# Mutating a nanobody against a DUF982 protein

The target was a DUF982 domain-containing protein from the Rhizobium/Agrobacterium group, possibly a single domain of it. All structures here were computational models, and every binding outcome was predicted from them rather than measured.

Target sequence: MTDEKPWKRPLTIAIGSVKYVVKSARDAAWLLADKWPVLTGDAFVRALKACAAVMEGKRGGGHARQALIAAARDANLQIEG

Starting nanobody: DVQLVESGGGLVQPGGSLRLSCAASGRTSDIVIMGWFRQAPGKEREFVVAILKDVAFSDAVSLEGRFTISRDNAKNTVYLQINSLRPEDTAVYYCASRRRGTGGSIPPPESYNYWGQGTLVTVSS

Folding the sequences together gives this model.
Amino acid sequence: MTDEKPWKRPLTIAIGSVKYVVKSARDAAWLLADKWPVLTGDAFVRALKACAAVMEGKRGGGHARQALIAAARDANLQIEG
Amino acid sequence: DVQLVESGGGLVQPGGSLRLSCAASGRTSDIVIMGWFRQAPGKEREFVVAILKDVAFSDAVSLEGRFTISRDNAKNTVYLQINSLRPEDTAVYYCASRRRGTGGSIPPPESYNYWGQGTLVTVSS
Repeated sequence: MTDEKPWKRPLTIAIGSVKYVVKSARDAAWLLADKWPVLTGDAFVRALKACAAVMEGKRGGGHARQALIAAARDANLQIEG
Repeated sequence: DVQLVESGGGLVQPGGSLRLSCAASGRTSDIVIMGWFRQAPGKEREFVVAILKDVAFSDAVSLEGRFTISRDNAKNTVYLQINSLRPEDTAVYYCASRRRGTGGSIPPPESYNYWGQGTLVTVSS
């Protein structure tokens, strides 16, 4: 895997009764794959694509962070960070 | 539970191409990620590429775009197209898959639940 530089400001996302700390695009991709409430919708797919682009070195890490925030808001999840 | 069967390996010349297949059978309804790993002689198993929905994840820098994953959902099968083969691509190629996690933490990338027995790709030197 290419460089997964940690974000300067990690996100915390509550899904069910569990809070997940997300520090990178790789963390984000696994959270979307394993824990997301619904594996459909434009915001979900855009977040997956953003994570892939960052992991492949095509975009900066902030791109995935912002896409993850948008997906969490679309799924009505609580976000801190 | 879930069985993964790889096929398509073999002996090829440098610059050639191969298409590997991985058919999943059994309780496949919860499988959300399928992917490919490889292990060259004397080396650790390394990640090649995975697919979630229609989004592929790969190490584009080290693989130079020579590896393409695709999926046929009707057949529960993923394919790995390998182009411009080089002697250093010689390895046993493993198909792996992962169900959605049931724990409370983000799993590591190497935590795939099911693995095939592998298919050998040999690129002549």

Numbering ran sequentially along each chain, without an antibody scheme. The nanobody sat against a largely helical face. Its CDR2 residues L52, V55 and F57 covered a hydrophobic patch including the target's A29, A33, L48, A52 and M55. In CDR3, R98 formed a salt bridge with the target's D34, and R100 reached the loop carrying the target's W36 and L39. Binder residues I33, R98 and I106 lay against the target's W30.

Each trial was built on the best design so far, called the parent, and compared with it.

## 1. Position 100

Changing R to I at position 100 in CDR3 made predicted binding weaker. The arginine had hydrogen-bonded to the backbone of the target's W36 and rested on its L39. An isoleucine side chain cannot donate that bond, but the variant could not be placed reliably, so its contacts were unknown. The starting design remained the parent.

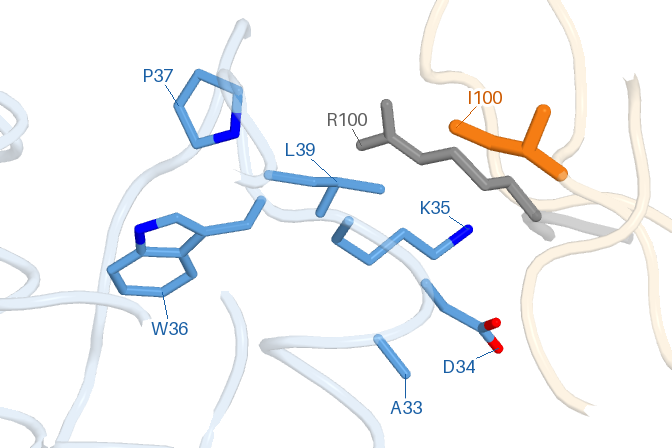
R to I at position 100, with the variant laid onto the earlier pose near target W36 and L39, showing the old side chain in gray, the new in orange and target residues in blue. Each close-up shows one of several predicted models, with close polar atoms joined by dashes; the discussion ignores those that don't recur across predictions.

## 2. Position 112

Y to I at position 112 in CDR3 left predicted binding essentially unchanged. Neither side chain made consistent contact with the target, which probably explained the tolerance. The binder's G103 gained a backbone hydrogen bond to the target's Y20, to no evident benefit. The mutation was not kept.

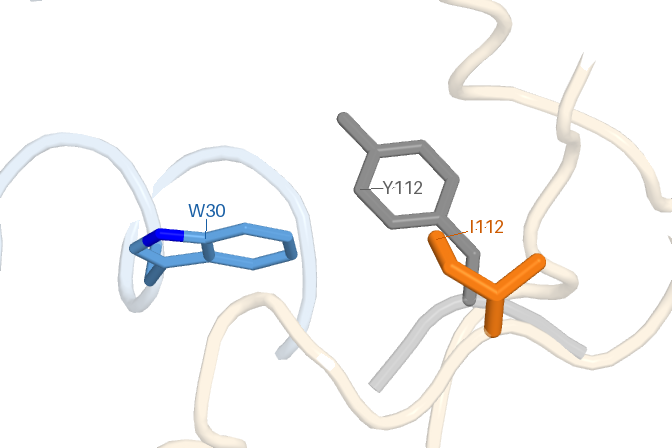
Y to I at position 112, with target W30.

## 3. Position 105

With S to D at position 105 in CDR3, the design came out level in the prediction. The serine had no stable partner, and the aspartate only grazed the target's Y20 and K35, forming no salt bridge. The parent stayed as it was.

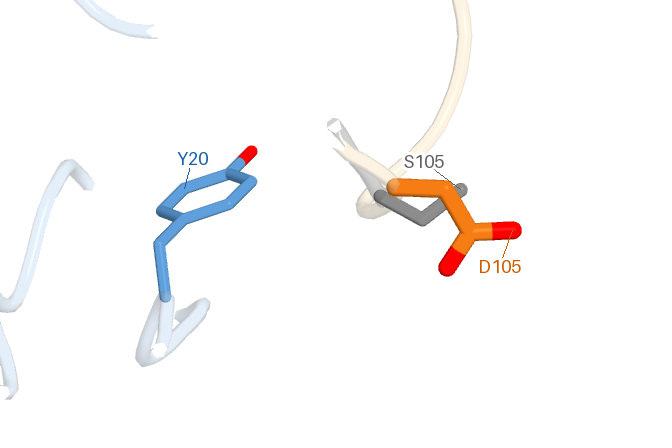
S to D at position 105, with target Y20.

## 4. Positions 105 and 107

S to D at position 105, together with P to L at position 107, was predicted to boost binding greatly. The aspartate now formed a salt bridge with the target's R26. Where the proline had only brushed the target's W30, the leucine lay against its M1 and R26. The binder's S58 gained hydrogen bonds to the target's E56, while binder I33 and R98 lost their packing on W30.

Since the aspartate alone had made little difference, the leucine either supplied the gain or enabled the salt bridge, perhaps by freeing the loop from proline's constraint. It was not tried alone. Both mutations were carried forward.

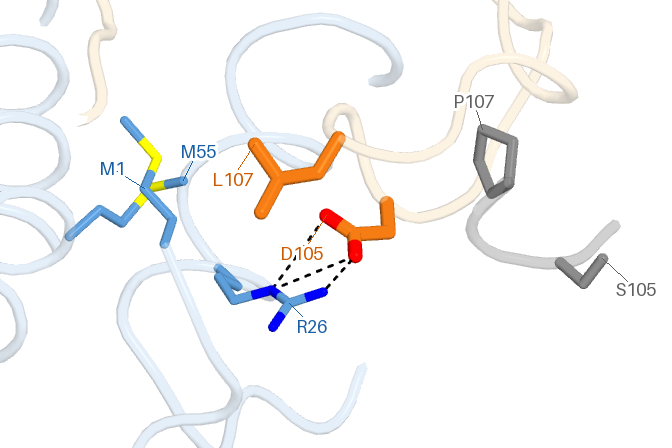
S to D at position 105 and P to L at position 107, with the old binder laid onto the new pose near target M1, R26 and M55.

## 5. Position 58

The modelled interaction got stronger with S to Y at position 58 in CDR2. Hydrogen bonds to the target's E56 gave way to packing against that residue. The binder's A60 also settled on E56, its V32 reached target L39, and its G101 backbone bonded to target K35, although its I106 left target M55. These wider adjustments may have mattered as much as the ring. This variant became the parent.

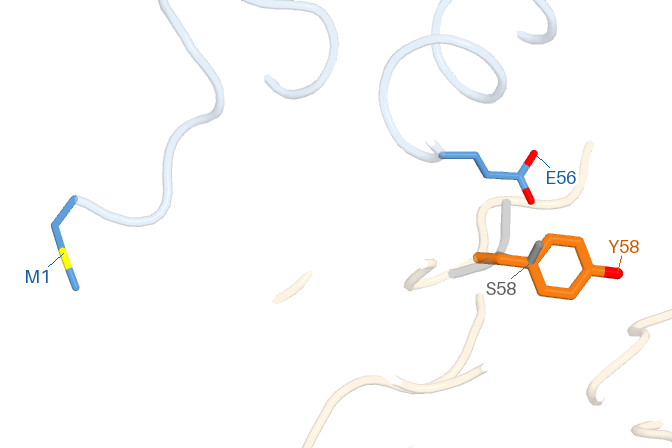
S to Y at position 58, with target M1 and E56.

## 6. Positions 58 and 105

Y to W at position 58, paired with D to E at position 105, came out far behind in the prediction. The tryptophan made only glancing contact with the target's E56. The glutamate, one carbon longer than aspartate, lost the salt bridge to the target's R26 and sat near its negatively charged D27. Either lost packing or repulsion could have been responsible, and both mutations were dropped.

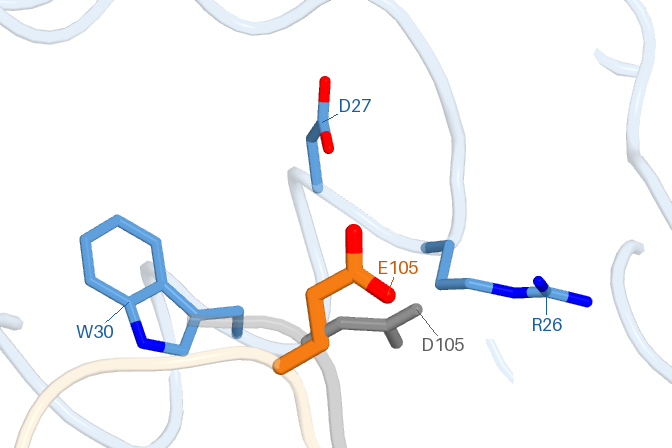
D to E at position 105, with target R26, D27 and W30.

## 7. Positions 52 and 101

Combining L to I at position 52 in CDR2 with G to L at position 101 in CDR3 was predicted to destabilize the complex severely. Isoleucine, which branches nearer the backbone, kept the target's A33 and L48 but missed its A29. At position 101, backbone hydrogen bonds to the target's D34 and K35 dwindled to a faint touch on D34. The two effects could not be separated, and neither mutation was kept.

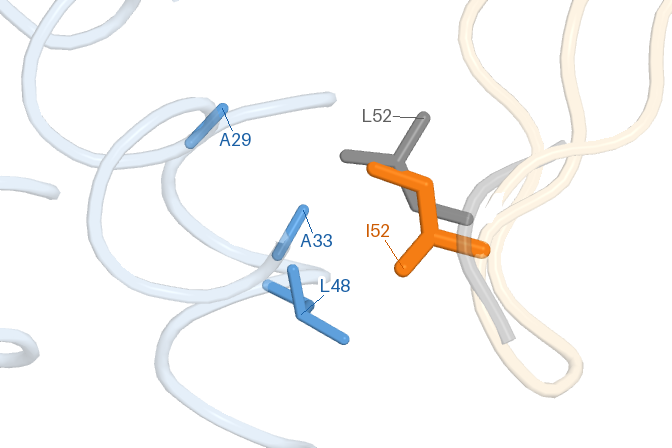
L to I at position 52, with target A29, A33 and L48.

## 8. Position 56

Predicted binding was much weaker after A to S at position 56 in CDR2. The alanine had just skimmed the target's A52, and the serine skimmed both that residue and E56. Elsewhere, binder L52 lost target A29 and binder G101 lost its bond to target K35. The local contacts did not explain so large an effect. Alanine was retained.

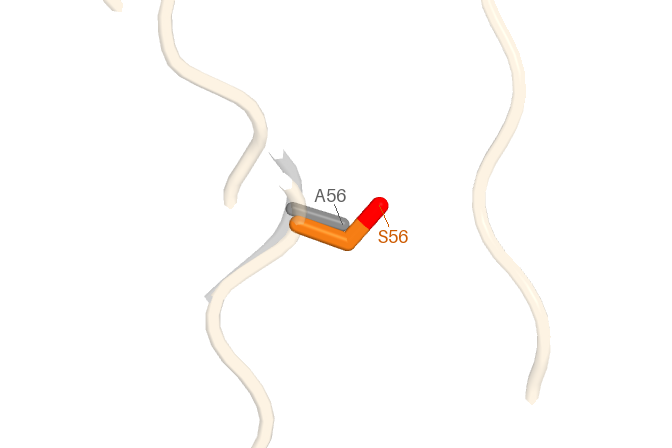
A to S at position 56, with no target residue close enough to be drawn.

## 9. Positions 98 and 102

R to S at position 98 and T to L at position 102, both in CDR3, were together predicted to diminish binding. The salt bridge to the target's D34 disappeared, while position 102 kept its backbone hydrogen bond to that residue. New backbone bonds from binder G103 and G104 to target W30 did not compensate. The missing charge was the likelier cause, though it was not isolated. The parent stood.

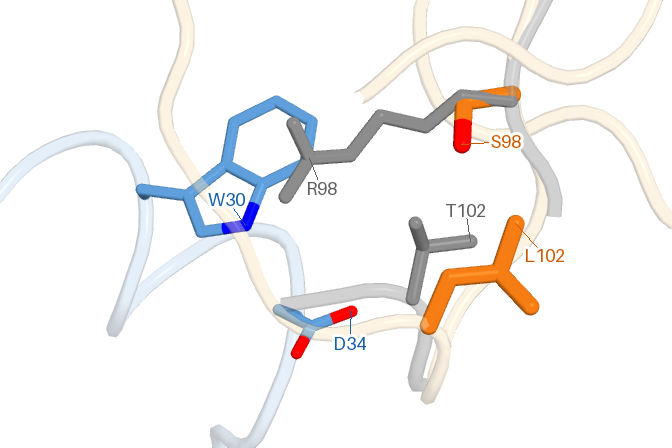
R to S at position 98 and T to L at position 102, with target W30 and D34.

## 10. Position 101

G to N at position 101 made the modelled interaction weaker. The asparagine hydrogen-bonded to the target's K35, but glycine's backbone bonds to both D34 and K35 were gone. Leucine had also lost them in trial 7, suggesting that this backbone approached the target best without a side chain. Glycine stayed.

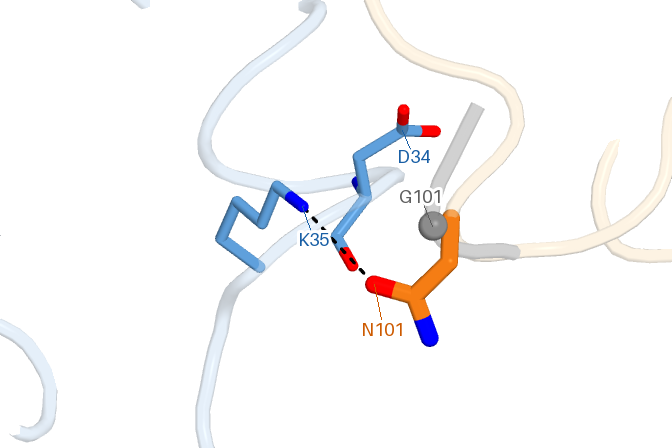
G to N at position 101, with target D34 and K35.

## 11. Positions 98 and 104

The design with R to D at position 98 and G to T at position 104 fell far behind in the prediction. The salt bridge with the target's D34 was replaced by two negative charges close together. Position 104 touched the target's W30 only lightly, before and after. Repulsion would fit a heavier penalty than in trial 9, but the threonine could have contributed. Neither mutation was adopted.

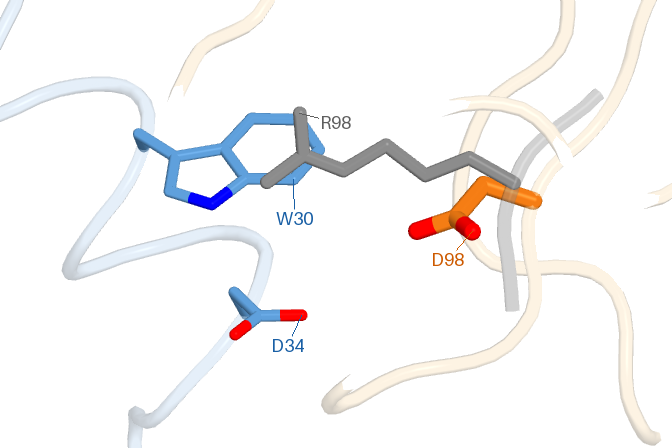
R to D at position 98, with target W30 and D34.

## 12. Position 33

I to T at position 33 in CDR1 was predicted to stabilize the complex. The isoleucine had rested on the target's A33, whereas the smaller, more polar threonine only brushed A33 and D34. Binder I106 moved from target W30 to M55, which the framework's F47 also reached. The benefit may therefore have come from a slight reseating of the nanobody. This design became the parent.

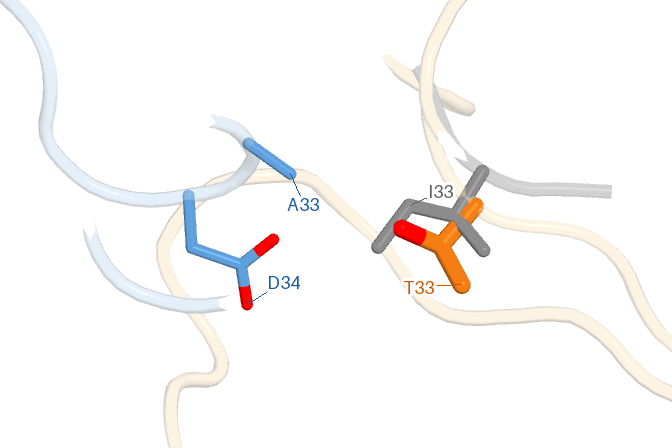
I to T at position 33, with target A33 and D34.

## 13. Position 104

Predicted binding weakened with G to D at position 104. The aspartate pressed against the target's W30, which glycine had hardly touched. Hydrogen bonds around the target's D34 rearranged, and binder F47 and L52 lost target M55 and A29, respectively. A side chain here may have disturbed the loop's fit, so far as the contacts showed. The mutation was discarded.

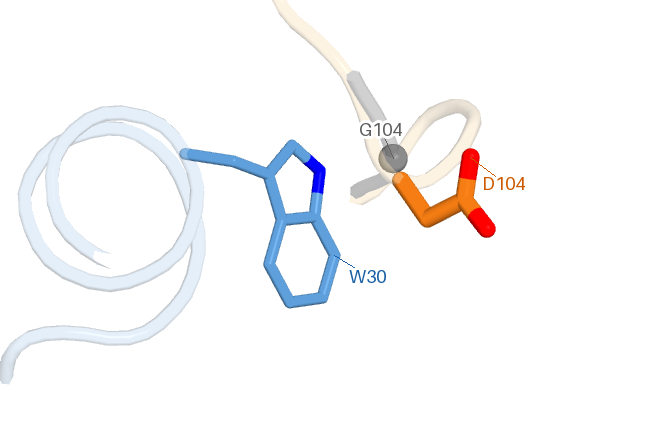
G to D at position 104, with target W30.

## 14. Position 103

G to Q at position 103 in CDR3 came out behind in the prediction. A backbone hydrogen bond to the target's D34 was traded for packing on its W30, and binder I106 lost target M55. The added surface apparently did not repay those losses, and the parent was unchanged.

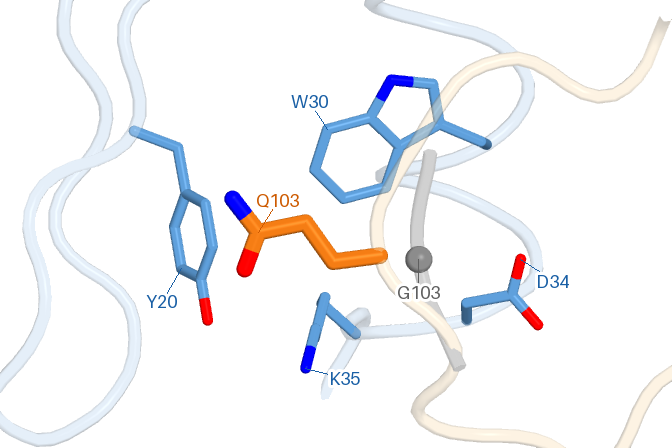
G to Q at position 103, with target Y20, W30, D34 and K35.

## 15. Position 107

L to W at position 107 was predicted to diminish binding sharply. The larger ring kept the target's R26 but exchanged its M1 for M55. Binder F47 lost M55, and binder L52 lost target L48. Tryptophan seemed too bulky to fit without displacing other contacts, so leucine remained.

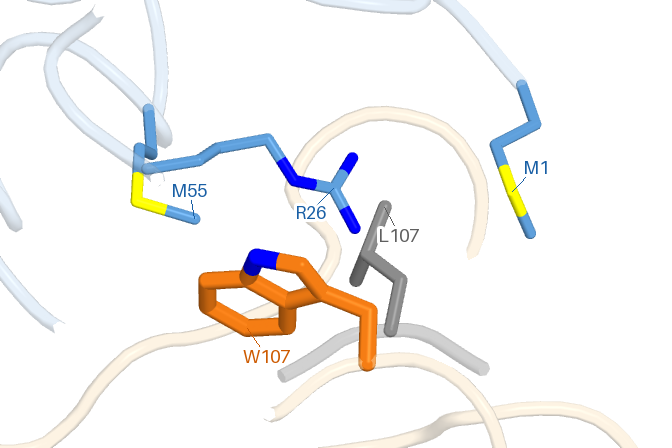
L to W at position 107, with target M1, R26 and M55.

## 16. Position 52

The modelled interaction became much weaker with L to A at position 52. Leucine had spanned the target's A29, A33 and L48, while alanine scarcely reached the last two. Shortening the side chain probably left the hydrophobic patch underfilled. Isoleucine had also missed A29 in trial 7. The parent was retained.

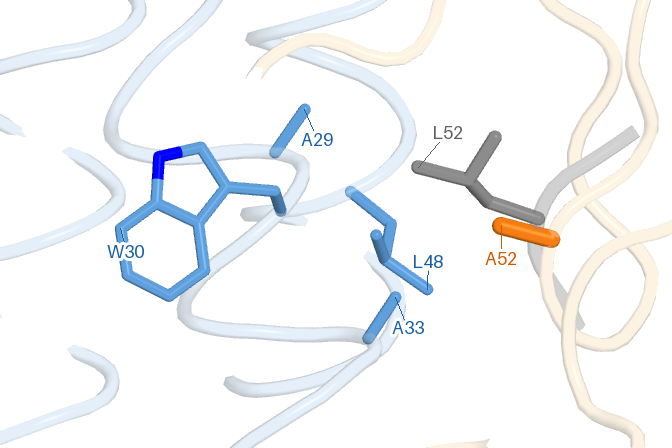
L to A at position 52, with target A29, W30, A33 and L48.

## 17. Positions 55 and 58

V to I at position 55 in CDR2, with Y to E at position 58, made no appreciable difference to predicted binding. Isoleucine covered the target's L48 and K49 as valine had. The glutamate brought a like charge near the target's E56 but also formed a backbone hydrogen bond to it. Opposing effects may have cancelled, and the pair was not carried forward.

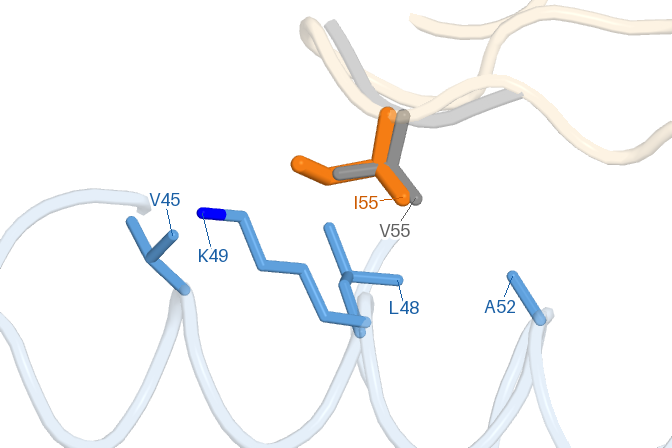
V to I at position 55, with target V45, L48, K49 and A52.

## 18. Position 57

After F to N at position 57 in CDR2, predicted binding was far weaker. The phenylalanine had nestled among the target's A29, L48, C51, A52 and M55. A small polar amide is a poor substitute in such a nonpolar pocket, though the variant yielded no dependable pose to confirm this explanation. It was not kept.

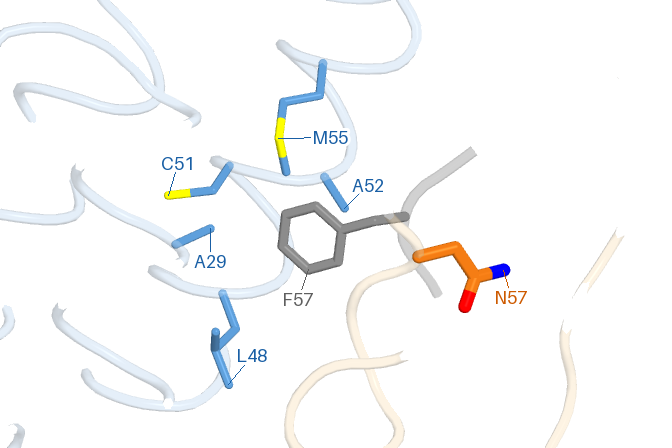
F to N at position 57, with target A29, L48, C51, A52 and M55.

## The final design and what the target favored

The best design came from trial 12. It carried I to T at position 33, S to Y at position 58, S to D at position 105 and P to L at position 107. Its interface was modelled confidently, and its predicted binding was much stronger than the start's.

Final nanobody: DVQLVESGGGLVQPGGSLRLSCAASGRTSDIVTMGWFRQAPGKEREFVVAILKDVAFYDAVSLEGRFTISRDNAKNTVYLQINSLRPEDTAVYYCASRRRGTGGDILPPESYNYWGQGTLVTVSS

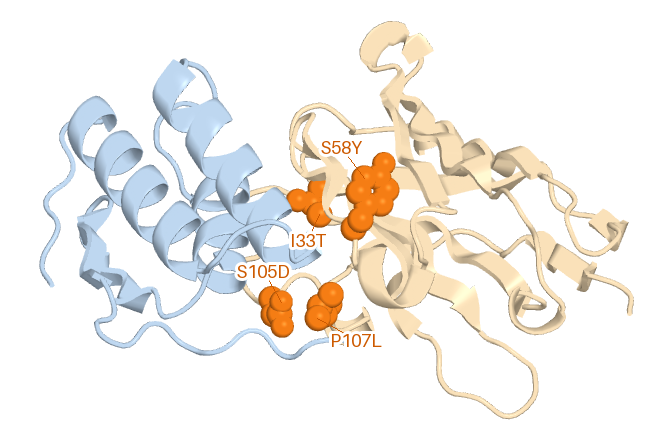
The final complex, with the target in pale blue, the binder in pale orange and side chains that differ from the start as orange spheres.

The predictions favored a hydrophobic CDR2, with binder L52 and F57 filling the patch around target A29, L48 and M55, and A56 left intact. In CDR3 they favored R98 opposite target D34, R100 reaching the backbone of target W36, and the pairing of D105 with L107 at target R26. Glycines at binder positions 101, 103 and 104 fared better than every replacement tried, with the first two bonding to the target through their backbones. Threonine beat isoleucine at binder position 33, and tyrosine beat serine at 58, although that ring was not shown to be essential.

The predictions argued against shrinking the hydrophobic anchors, placing tryptophan at binder position 107, or giving up CDR3 backbone bonds for side-chain contact. Designs that replaced a salt bridge with an acid near target D27 or D34 also fared poorly, though each carried a second mutation.